The target is a DUF2218 domain-containing protein from Gammaproteobacteria: MLKTHALIVTASPSLHMKKLCRHFSHKLEVSFDDHQGEIHFPMGLTRLEVRDQTLVLEGQADDEAQLERLQQVTADHLLRFARKEPLTIDWQPGAPAAHSTAGDA

The starting binder is a 119-residue nanobody: EVQLVESGGGLVQPGGSLRLSCAASGFEGEILGMSWVRQAPGKGLEWVATIRGSGGTIDYVDSVKGRFTISRDNAKKSLYLQMNSLRAEDTAVYYCAKLSFFSNRILSRGQGTLVTVSS

The predicted pose of the binder on its target:
């Protein structure tokens, strides 16, 4: 099981997450609220979490080819839905850093 | 906003059974990634069980394995905990909880339901 993550700086992280999740909710197994969401793609799992001015992504797949397809489908749809707000999506290996337990989200 | 309401607690003798329920609302899509946590008198919160995905991974704290079963009903947006072979140490307030994916922080929980296991 391979993992990747990205941190997307945006003033509207919940909006972007909800657009993505809602788009796929009619075709795939999806669950989301204002703070986090998950989308079960055929090639893997995308999880999203809102952290202040950042949308945190995690992608998970069985192999590199599936992970690359997961990254592409996730990123392409986020960028397409954010036509007037340029997003930068830089994938890194591994899981995202744990959220602090000391503060409000 | 996510809202969670627990029910099904009560007084039961050791060796007995209870089924806890949790009605969930305020989210879109299926009921995924949900947990039960508990707080024994005078103690902190202890994670009990988590269910993820429709074919998803189920995890339990070691002390309840083989005795407790977590399940869900997506049509009813409900989460369940079947508790068998109850012991005095299972006495606690049980909460249904939505946890952050990337930490153990509780994002939402209900008011809790009290389970008392006593002779």
């Amino acid at each position: 099981m391979l993992k990747t993550h990205a941190l997307i700086v945006t003033a509207s992280p919940s909006l972007h997450m909800k657009k993505l999740c809602r788009h796929f909710s009619h075709k795939l197994e999806v669950s989301f609220d204002d703070h986090q969401g998950e989308i079960h793609f055929p090639m893997g799992l995308t999880r999203l979490e809102v952290r202040d001015q950042t949308l945190v992504l995690e992608g998970q797949a069985d192999d590199e080819a599936q992970l690359e397809r997961l990254q592409q489908v996730t990123a392409d749809h986020l960028l397409r839905f954010a036509r007037k707000e340029p997003l930068t999506i830089d994938w890194q290996p591994g899981a995202p850093a744990a959220h602090s337990t000391a503060g409000d989200a | 906003e996510v809202q969670l309401v627990e029910s099904g607690g009560g007084l039961v003798q050791p060796g007995g059974s209870l089924r806890l329920s949790c009605a969930a609302s305020g989210f879109e899509g299926e009921i995924l990634g949900m947990s039960w946590v508990r707080q024994a008198p005078g103690k902190g919160l202890e994670w009990v069980a988590t269910i993820r995905g429709s074919g998803g991974t189920i995890d339990y704290v070691d002390s309840v394995k083989g005795r407790f079963t977590i399940s869900r009903d997506n049509a009813k947006k409900s989460l369940y905990l079947q508790m068998n072979s109850l012991r005095a140490e299972d006495t606690a307030v049980y909460y249904c909880a939505k946890l952050s994916f990337f930490s153990n922080r509780i994002l939402s929980r209900g008011q809790g339901t009290l389970v008392t296991v006593s002779s």

The site lies mostly on the target's strands and adjoining loops, around Glu29 to His40, Arg47 to Arg51, Val56 and Glu58. Numbering runs sequentially along each chain, not by an antibody scheme. Every structure and binding effect here is computed, not measured. Each variant is built on the reference, meaning the best design so far, and compared with it.

## G53S + L107I

Binder Gly53 grazes target Glu29 and His40, while binder Leu107 rests on target Gln36. Does G53S + L107I do anything to binding at all?

Not really: it is predicted to be about neutral, so the reference stays. Both new residues keep the old contacts, which probably explains the tolerance.

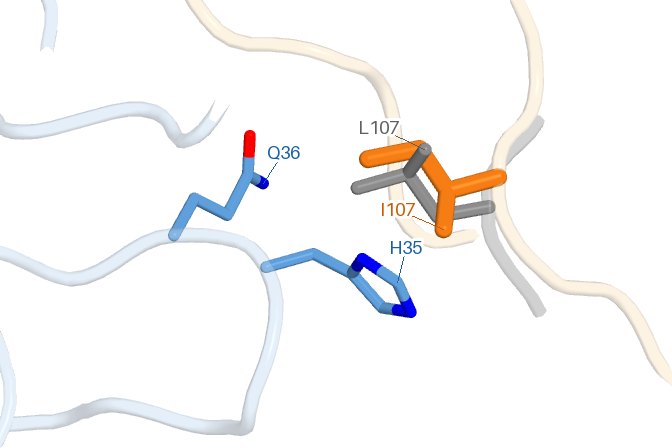
L107I, with the old side chain gray, the new one orange, and target His35 and Gln36 blue. These views use one predicted model apiece and draw its polar contacts as dashes; the discussion ignores those that don't recur across predictions.

## R52S + F101V

Binder Arg52 sits near the like-charged target Arg47, and binder Phe101 covers target Gln36, Gly37, Glu38 and Arg47. Is binding worse or better with R52S + F101V?

Far worse, in the prediction, with no reliable placement of the nanobody. Losing the ring may outweigh any relief of charge repulsion, though the edits are not separated.

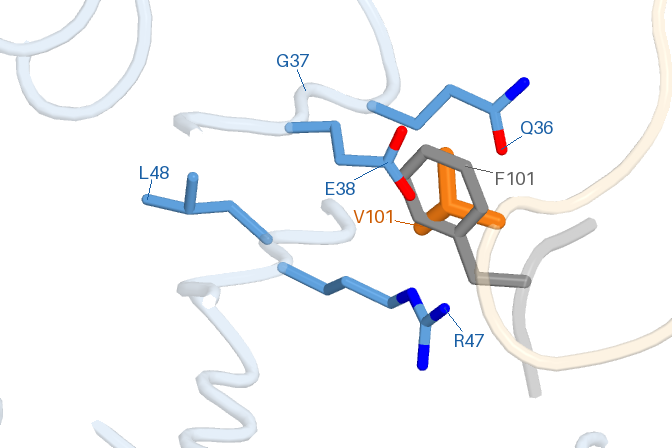
F101V beside target Gln36, Gly37, Glu38, Arg47 and Leu48.

## E28Y

In CDR1, Glu28 forms a salt bridge with target Arg22 and meets target Phe32 through packing and a backbone hydrogen bond. How does E28Y affect recognition?

Predicted recognition improves greatly, and this becomes the reference. Tyr28 keeps the Phe32 contacts and reaches target Ser25, suggesting that a broad ring suits this patch better than a charge. Binder Lys98 also gains bonds to target Asp33 and Gln36, while some contacts with target Glu29 and Val30 disappear.

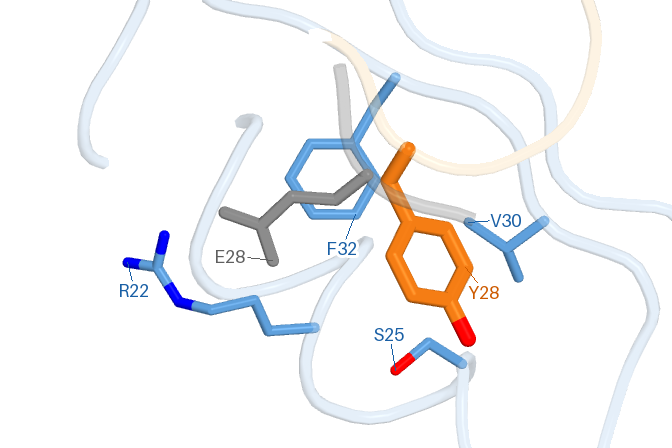
E28Y among target Arg22, Ser25, Val30 and Phe32.

## G33T

Gly33 in CDR1 has no lasting contact with the target. Does G33T change binding at all?

Yes, it sharply weakens predicted binding. Binder Thr33 hydrogen-bonds to target Glu38, but binder Lys98 loses both its bonds, and binder Phe101 loses a backbone bond to target Glu49. In this setting, the added side chain may shift how CDR3 sits.

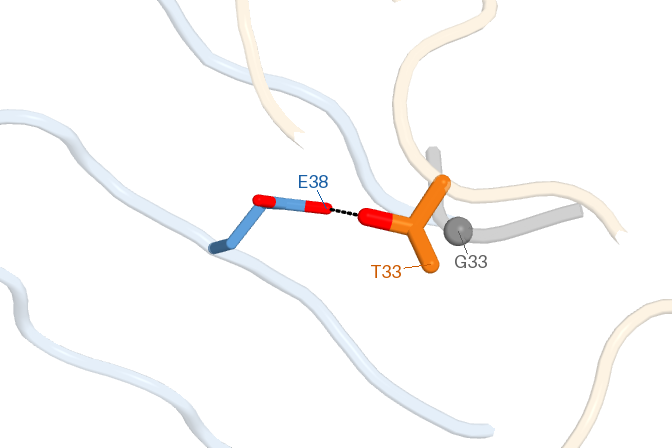
G33T near target Glu38, with the old binder laid onto the new pose.

## L99S

Leu99 in CDR3 makes a backbone hydrogen bond to target Gln36. Is binding better or worse with L99S?

Worse, by prediction. The bond survives, and binder Glu1 now lies near the like-charged target Asp34, but the contacts offer no clear explanation.

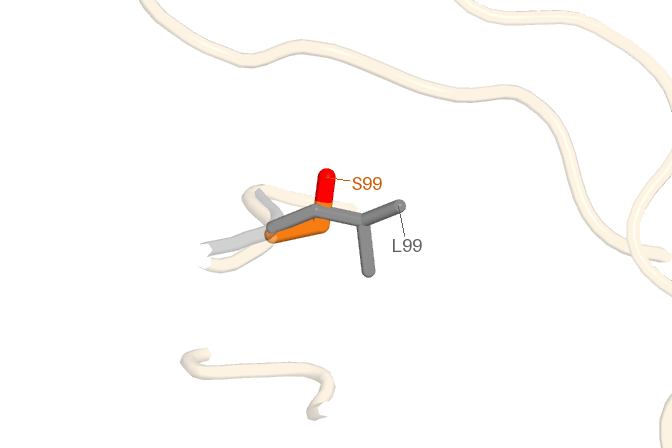
L99S, with no target residue close enough to be drawn.

## G29H + E30T

Binder Gly29 brushes target Val30 and Ser31. Binder Glu30 has a backbone bond to that serine and lies near target Glu29. What does G29H + E30T do to recognition?

Modelled recognition suffers badly, and no dependable complex emerges. The loop may need glycine's small size or flexibility, but either edit could be responsible.

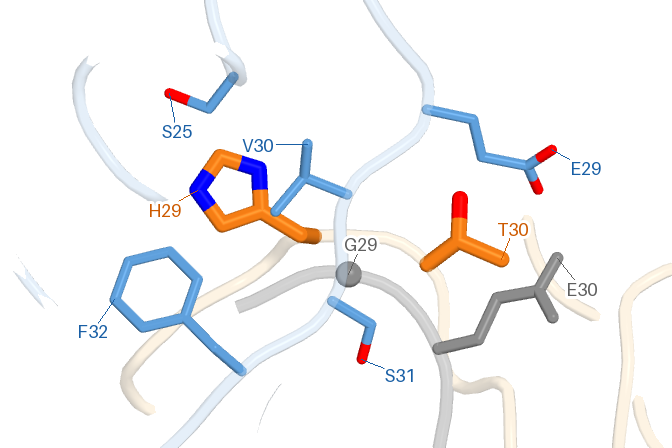
G29H + E30T beside target Ser25, Glu29, Val30, Ser31 and Phe32.

## L32F

Leu32 in CDR1 nestles against target Ser31, Gln36 and Glu38. Does L32F make any difference to binding?

Yes, it is expected to weaken it. The ring keeps Ser31 and Glu38 but loses Gln36, as does the hydrogen bond from binder Lys98. Phenylalanine may be too bulky here.

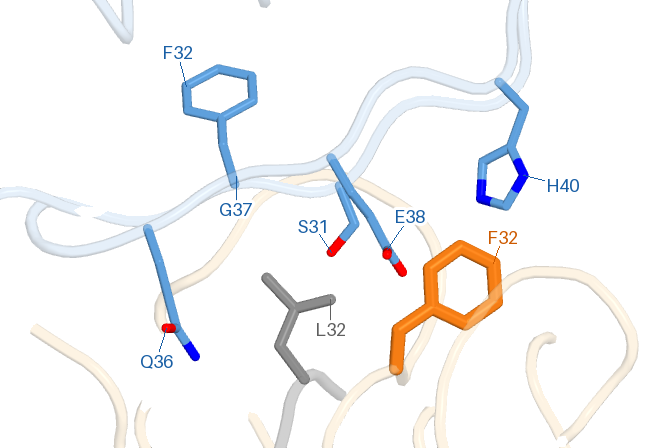
L32F with target Ser31, Gln36, Glu38 and their neighbours.

## F101V + R105G

Binder Phe101 lies across target Gln36, Gly37, Arg47 and Leu48, with a backbone bond to Glu49. Binder Arg105 skims target Val50. Is binding worse or better with F101V + R105G?

Far worse, as computed. Valine reaches only Gln36 and Arg47, and binder Lys98 and Leu107 lose contacts with Gln36. Reduced coverage is a plausible cause, although glycine could also loosen CDR3.

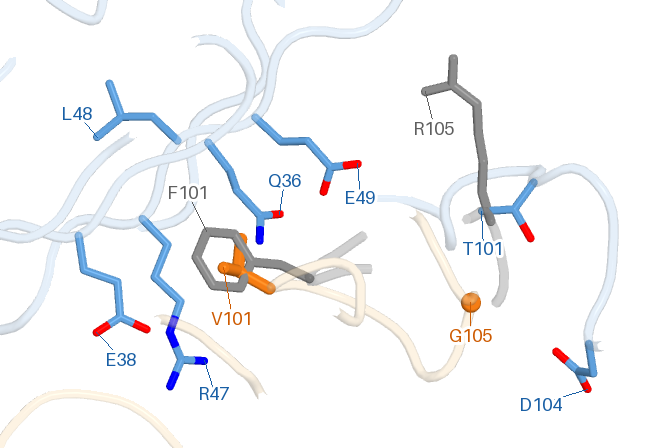
F101V + R105G with target residues including Gln36, Arg47, Glu49 and Thr101.

## G33T + L99S

Binder Gly33 still has no steady partner, and binder Leu99 has its backbone bond to target Gln36. How does the combination G33T + L99S affect recognition?

Predicted recognition improves, although each edit alone does harm, and both enter the reference. Thr33 now makes no persistent target contact, Ser99 keeps the backbone bond, and binder Phe102 gains target Arg47. Perhaps the smaller serine makes room for threonine within the nanobody; the contacts alone do not settle it.

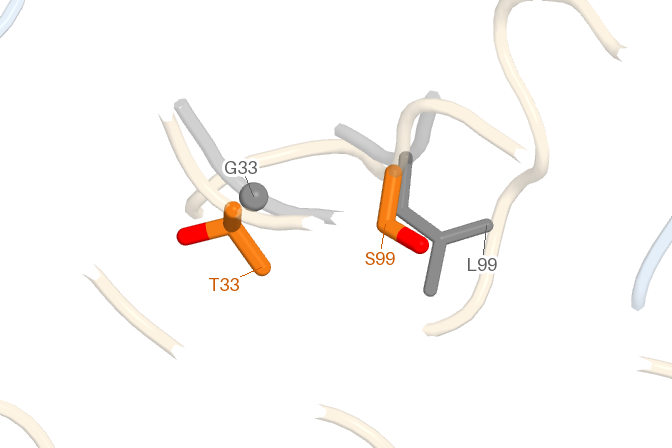
G33T + L99S, with no target residue near enough to be drawn.

## L107V

Leu107 in CDR3 leans on target Gln36. Does L107V do anything to binding?

Yes, it weakens modelled binding. Valine loses steady contact with the target, probably because it is too short, and a new hydrogen bond from binder Ser54 to target Glu29 does not compensate.

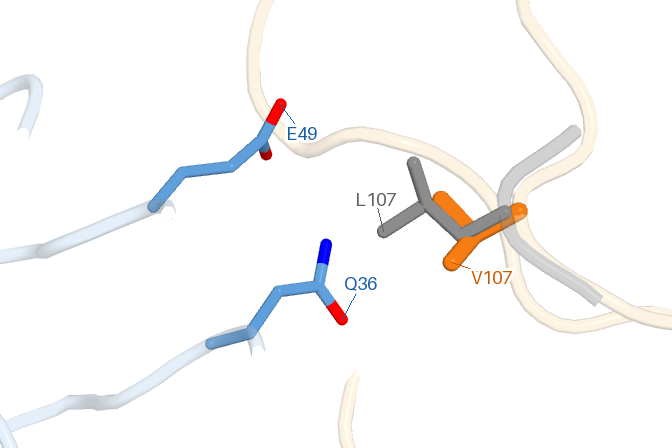
L107V near target Gln36 and Glu49.

## E30G + L32I

Binder Glu30 sits by the like-charged target Glu29, and binder Leu32 touches target Ser31, Gln36 and Glu38. Is binding better or worse with E30G + L32I?

Worse, the prediction says. Glycine removes the charge and keeps a backbone bond to Ser31, but isoleucine misses Glu38, and binder Phe102 leaves target Arg47. A floppier loop or poorer packing could each contribute.

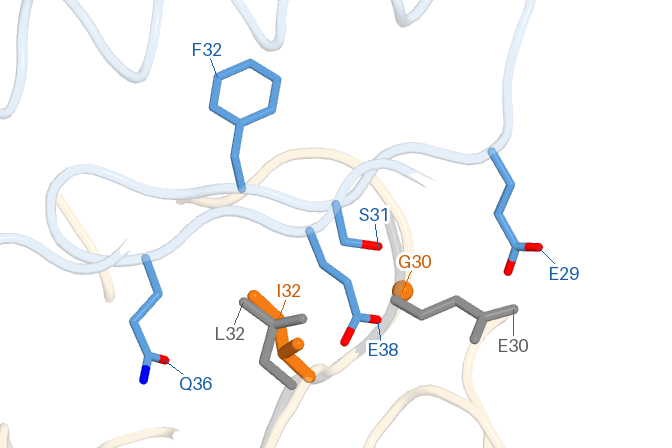
E30G + L32I beside target Glu29, Ser31, Phe32, Gln36 and Glu38.

## Y28E + F101V

Binder Tyr28 presses against target Ser25, Val30 and Phe32, and binder Phe101 against target Gln36, Gly37 and Arg47. What happens to recognition with Y28E + F101V?

Computed recognition suffers severely, leaving the binding geometry uncertain. Removing both rings probably strips packing from two separate patches.

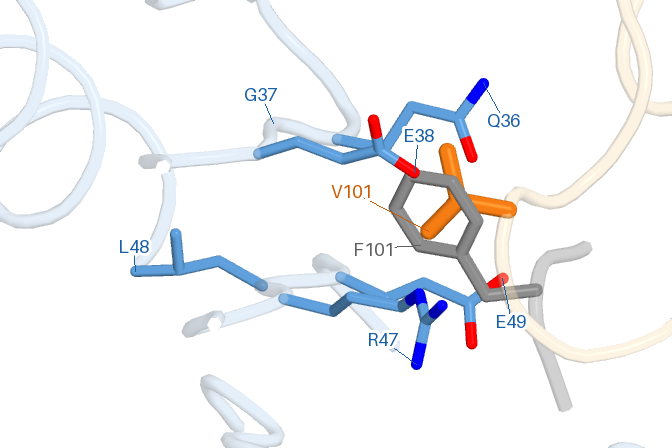
F101V with target Gln36 to Glu38 and Arg47 to Glu49.

## F102Q + I106H

Binder Phe102 contacts target Arg47, Glu49, Val56, Glu58 and Pro96, whereas binder Ile106 has no regular partner. Does F102Q + I106H alter binding at all?

Yes, predicted binding is much weaker, with no trustworthy pose. Polar glutamine probably cannot replace the ring against Val56 and Pro96, though histidine might also disturb the loop.

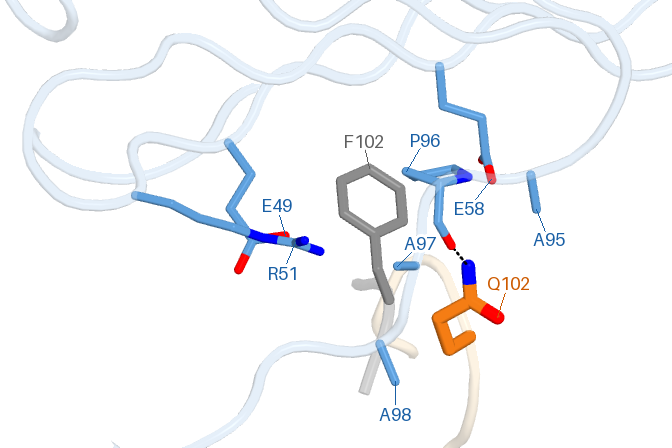
F102Q near target Glu49, Arg51, Glu58 and Ala95 to Ala98.

## S100H + F102L

Binder Ser100 hydrogen-bonds to target Glu49, part of the patch under binder Phe102. Is binding worse or better with S100H + F102L?

Far worse in the model, which cannot place the nanobody with confidence. Histidine may crowd a small polar site, or leucine may fill the patch poorly despite being hydrophobic.

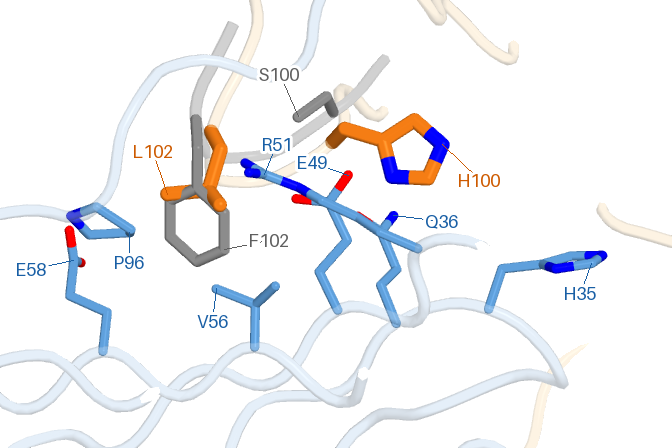
S100H + F102L with target residues including Gln36, Glu49, Val56 and Pro96.

## Y28P + S99R

Binder Tyr28 and Ser99 make backbone hydrogen bonds to target Phe32 and Gln36, respectively. How does recognition respond to Y28P + S99R?

It is predicted to suffer greatly, and no convincing arrangement appears. Proline lacks both the aromatic ring and a backbone NH, while arginine may not fit where serine does; either could disrupt the interface.

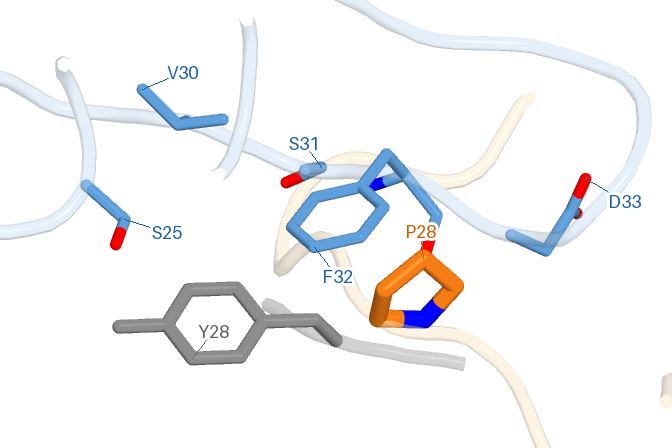
Y28P laid onto the earlier design's pose, near target Ser25 and Val30 to Asp33.

## Y28L + S103N

Binder Tyr28 spans target Ser25, Val30 and Phe32, while binder Ser103 touches target Ala98. Does Y28L + S103N have any effect on binding?

Yes, it greatly weakens computed binding. Asparagine still touches Ala98, and leucine retains Phe32 but loses Ser25 and Val30. That points toward the missing ring, without isolating it.

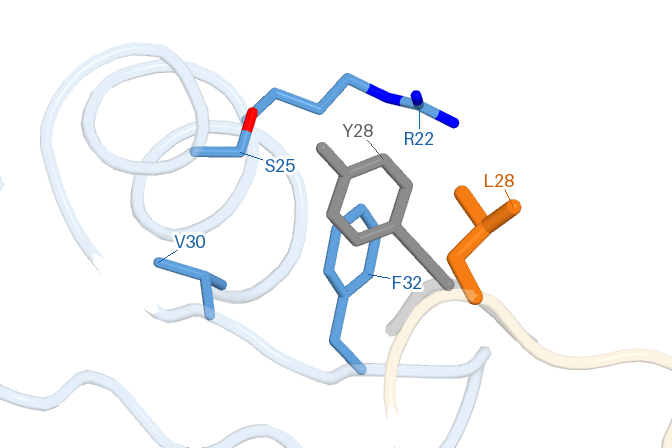
Y28L among target Arg22, Ser25, Val30 and Phe32.

## F27I + L107I

Binder Phe27 only grazes target Phe32 and Asp33, and binder Leu107 rests on target Gln36. Is binding worse or better with F27I + L107I?

Better, as predicted, and both edits are kept. Ile27 remains peripheral, while Ile107 adds target His35. Binder Ser54 gains hydrogen bonds to target Glu38 and His40, though binder Phe102 leaves target Arg47. The wider packing at 107 may help, but L107I is about neutral alongside G53S, so neither edit earns sole credit.

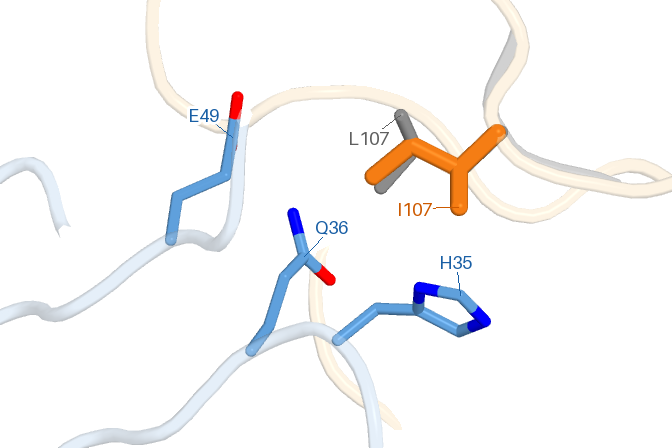
L107I beside target His35, Gln36 and Glu49.

## What this target wants

The best design overall carries F27I + E28Y + G33T + L99S + L107I and is predicted to bind far better than the start: EVQLVESGGGLVQPGGSLRLSCAASGIYGEILTMSWVRQAPGKGLEWVATIRGSGGTIDYVDSVKGRFTISRDNAKKSLYLQMNSLRAEDTAVYYCAKSSFFSNRIISRGQGTLVTVSS

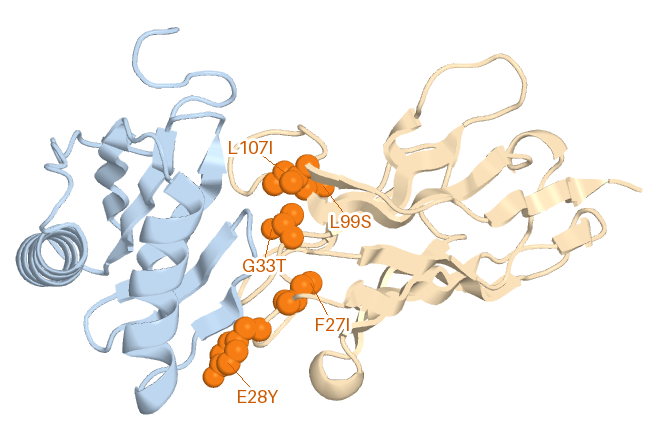
The final complex, with the target pale blue, the binder pale orange and side chains that differ from the start as orange spheres.

The predictions favor three aromatic anchors on the binder. Tyr28, the best supported, covers target Ser25, Val30 and Phe32. Binder Phe101 lies over target Gln36, Gly37 and Arg47, and binder Phe102 over target Glu49, Val56, Glu58 and Pro96, although the evidence for these two comes from paired edits.

Around target Gln36, they favor leucine at binder position 32, leucine or isoleucine at 107, and a Lys98 placed to reach target Asp33. Binder Thr33 and Ser99 are favored only together, and the best design keeps its own Gly29, as well as Ser100 bonded to target Glu49. The changes to avoid, by these predictions, are replacing the anchor rings, putting phenylalanine at 32 and shortening 107 to valine.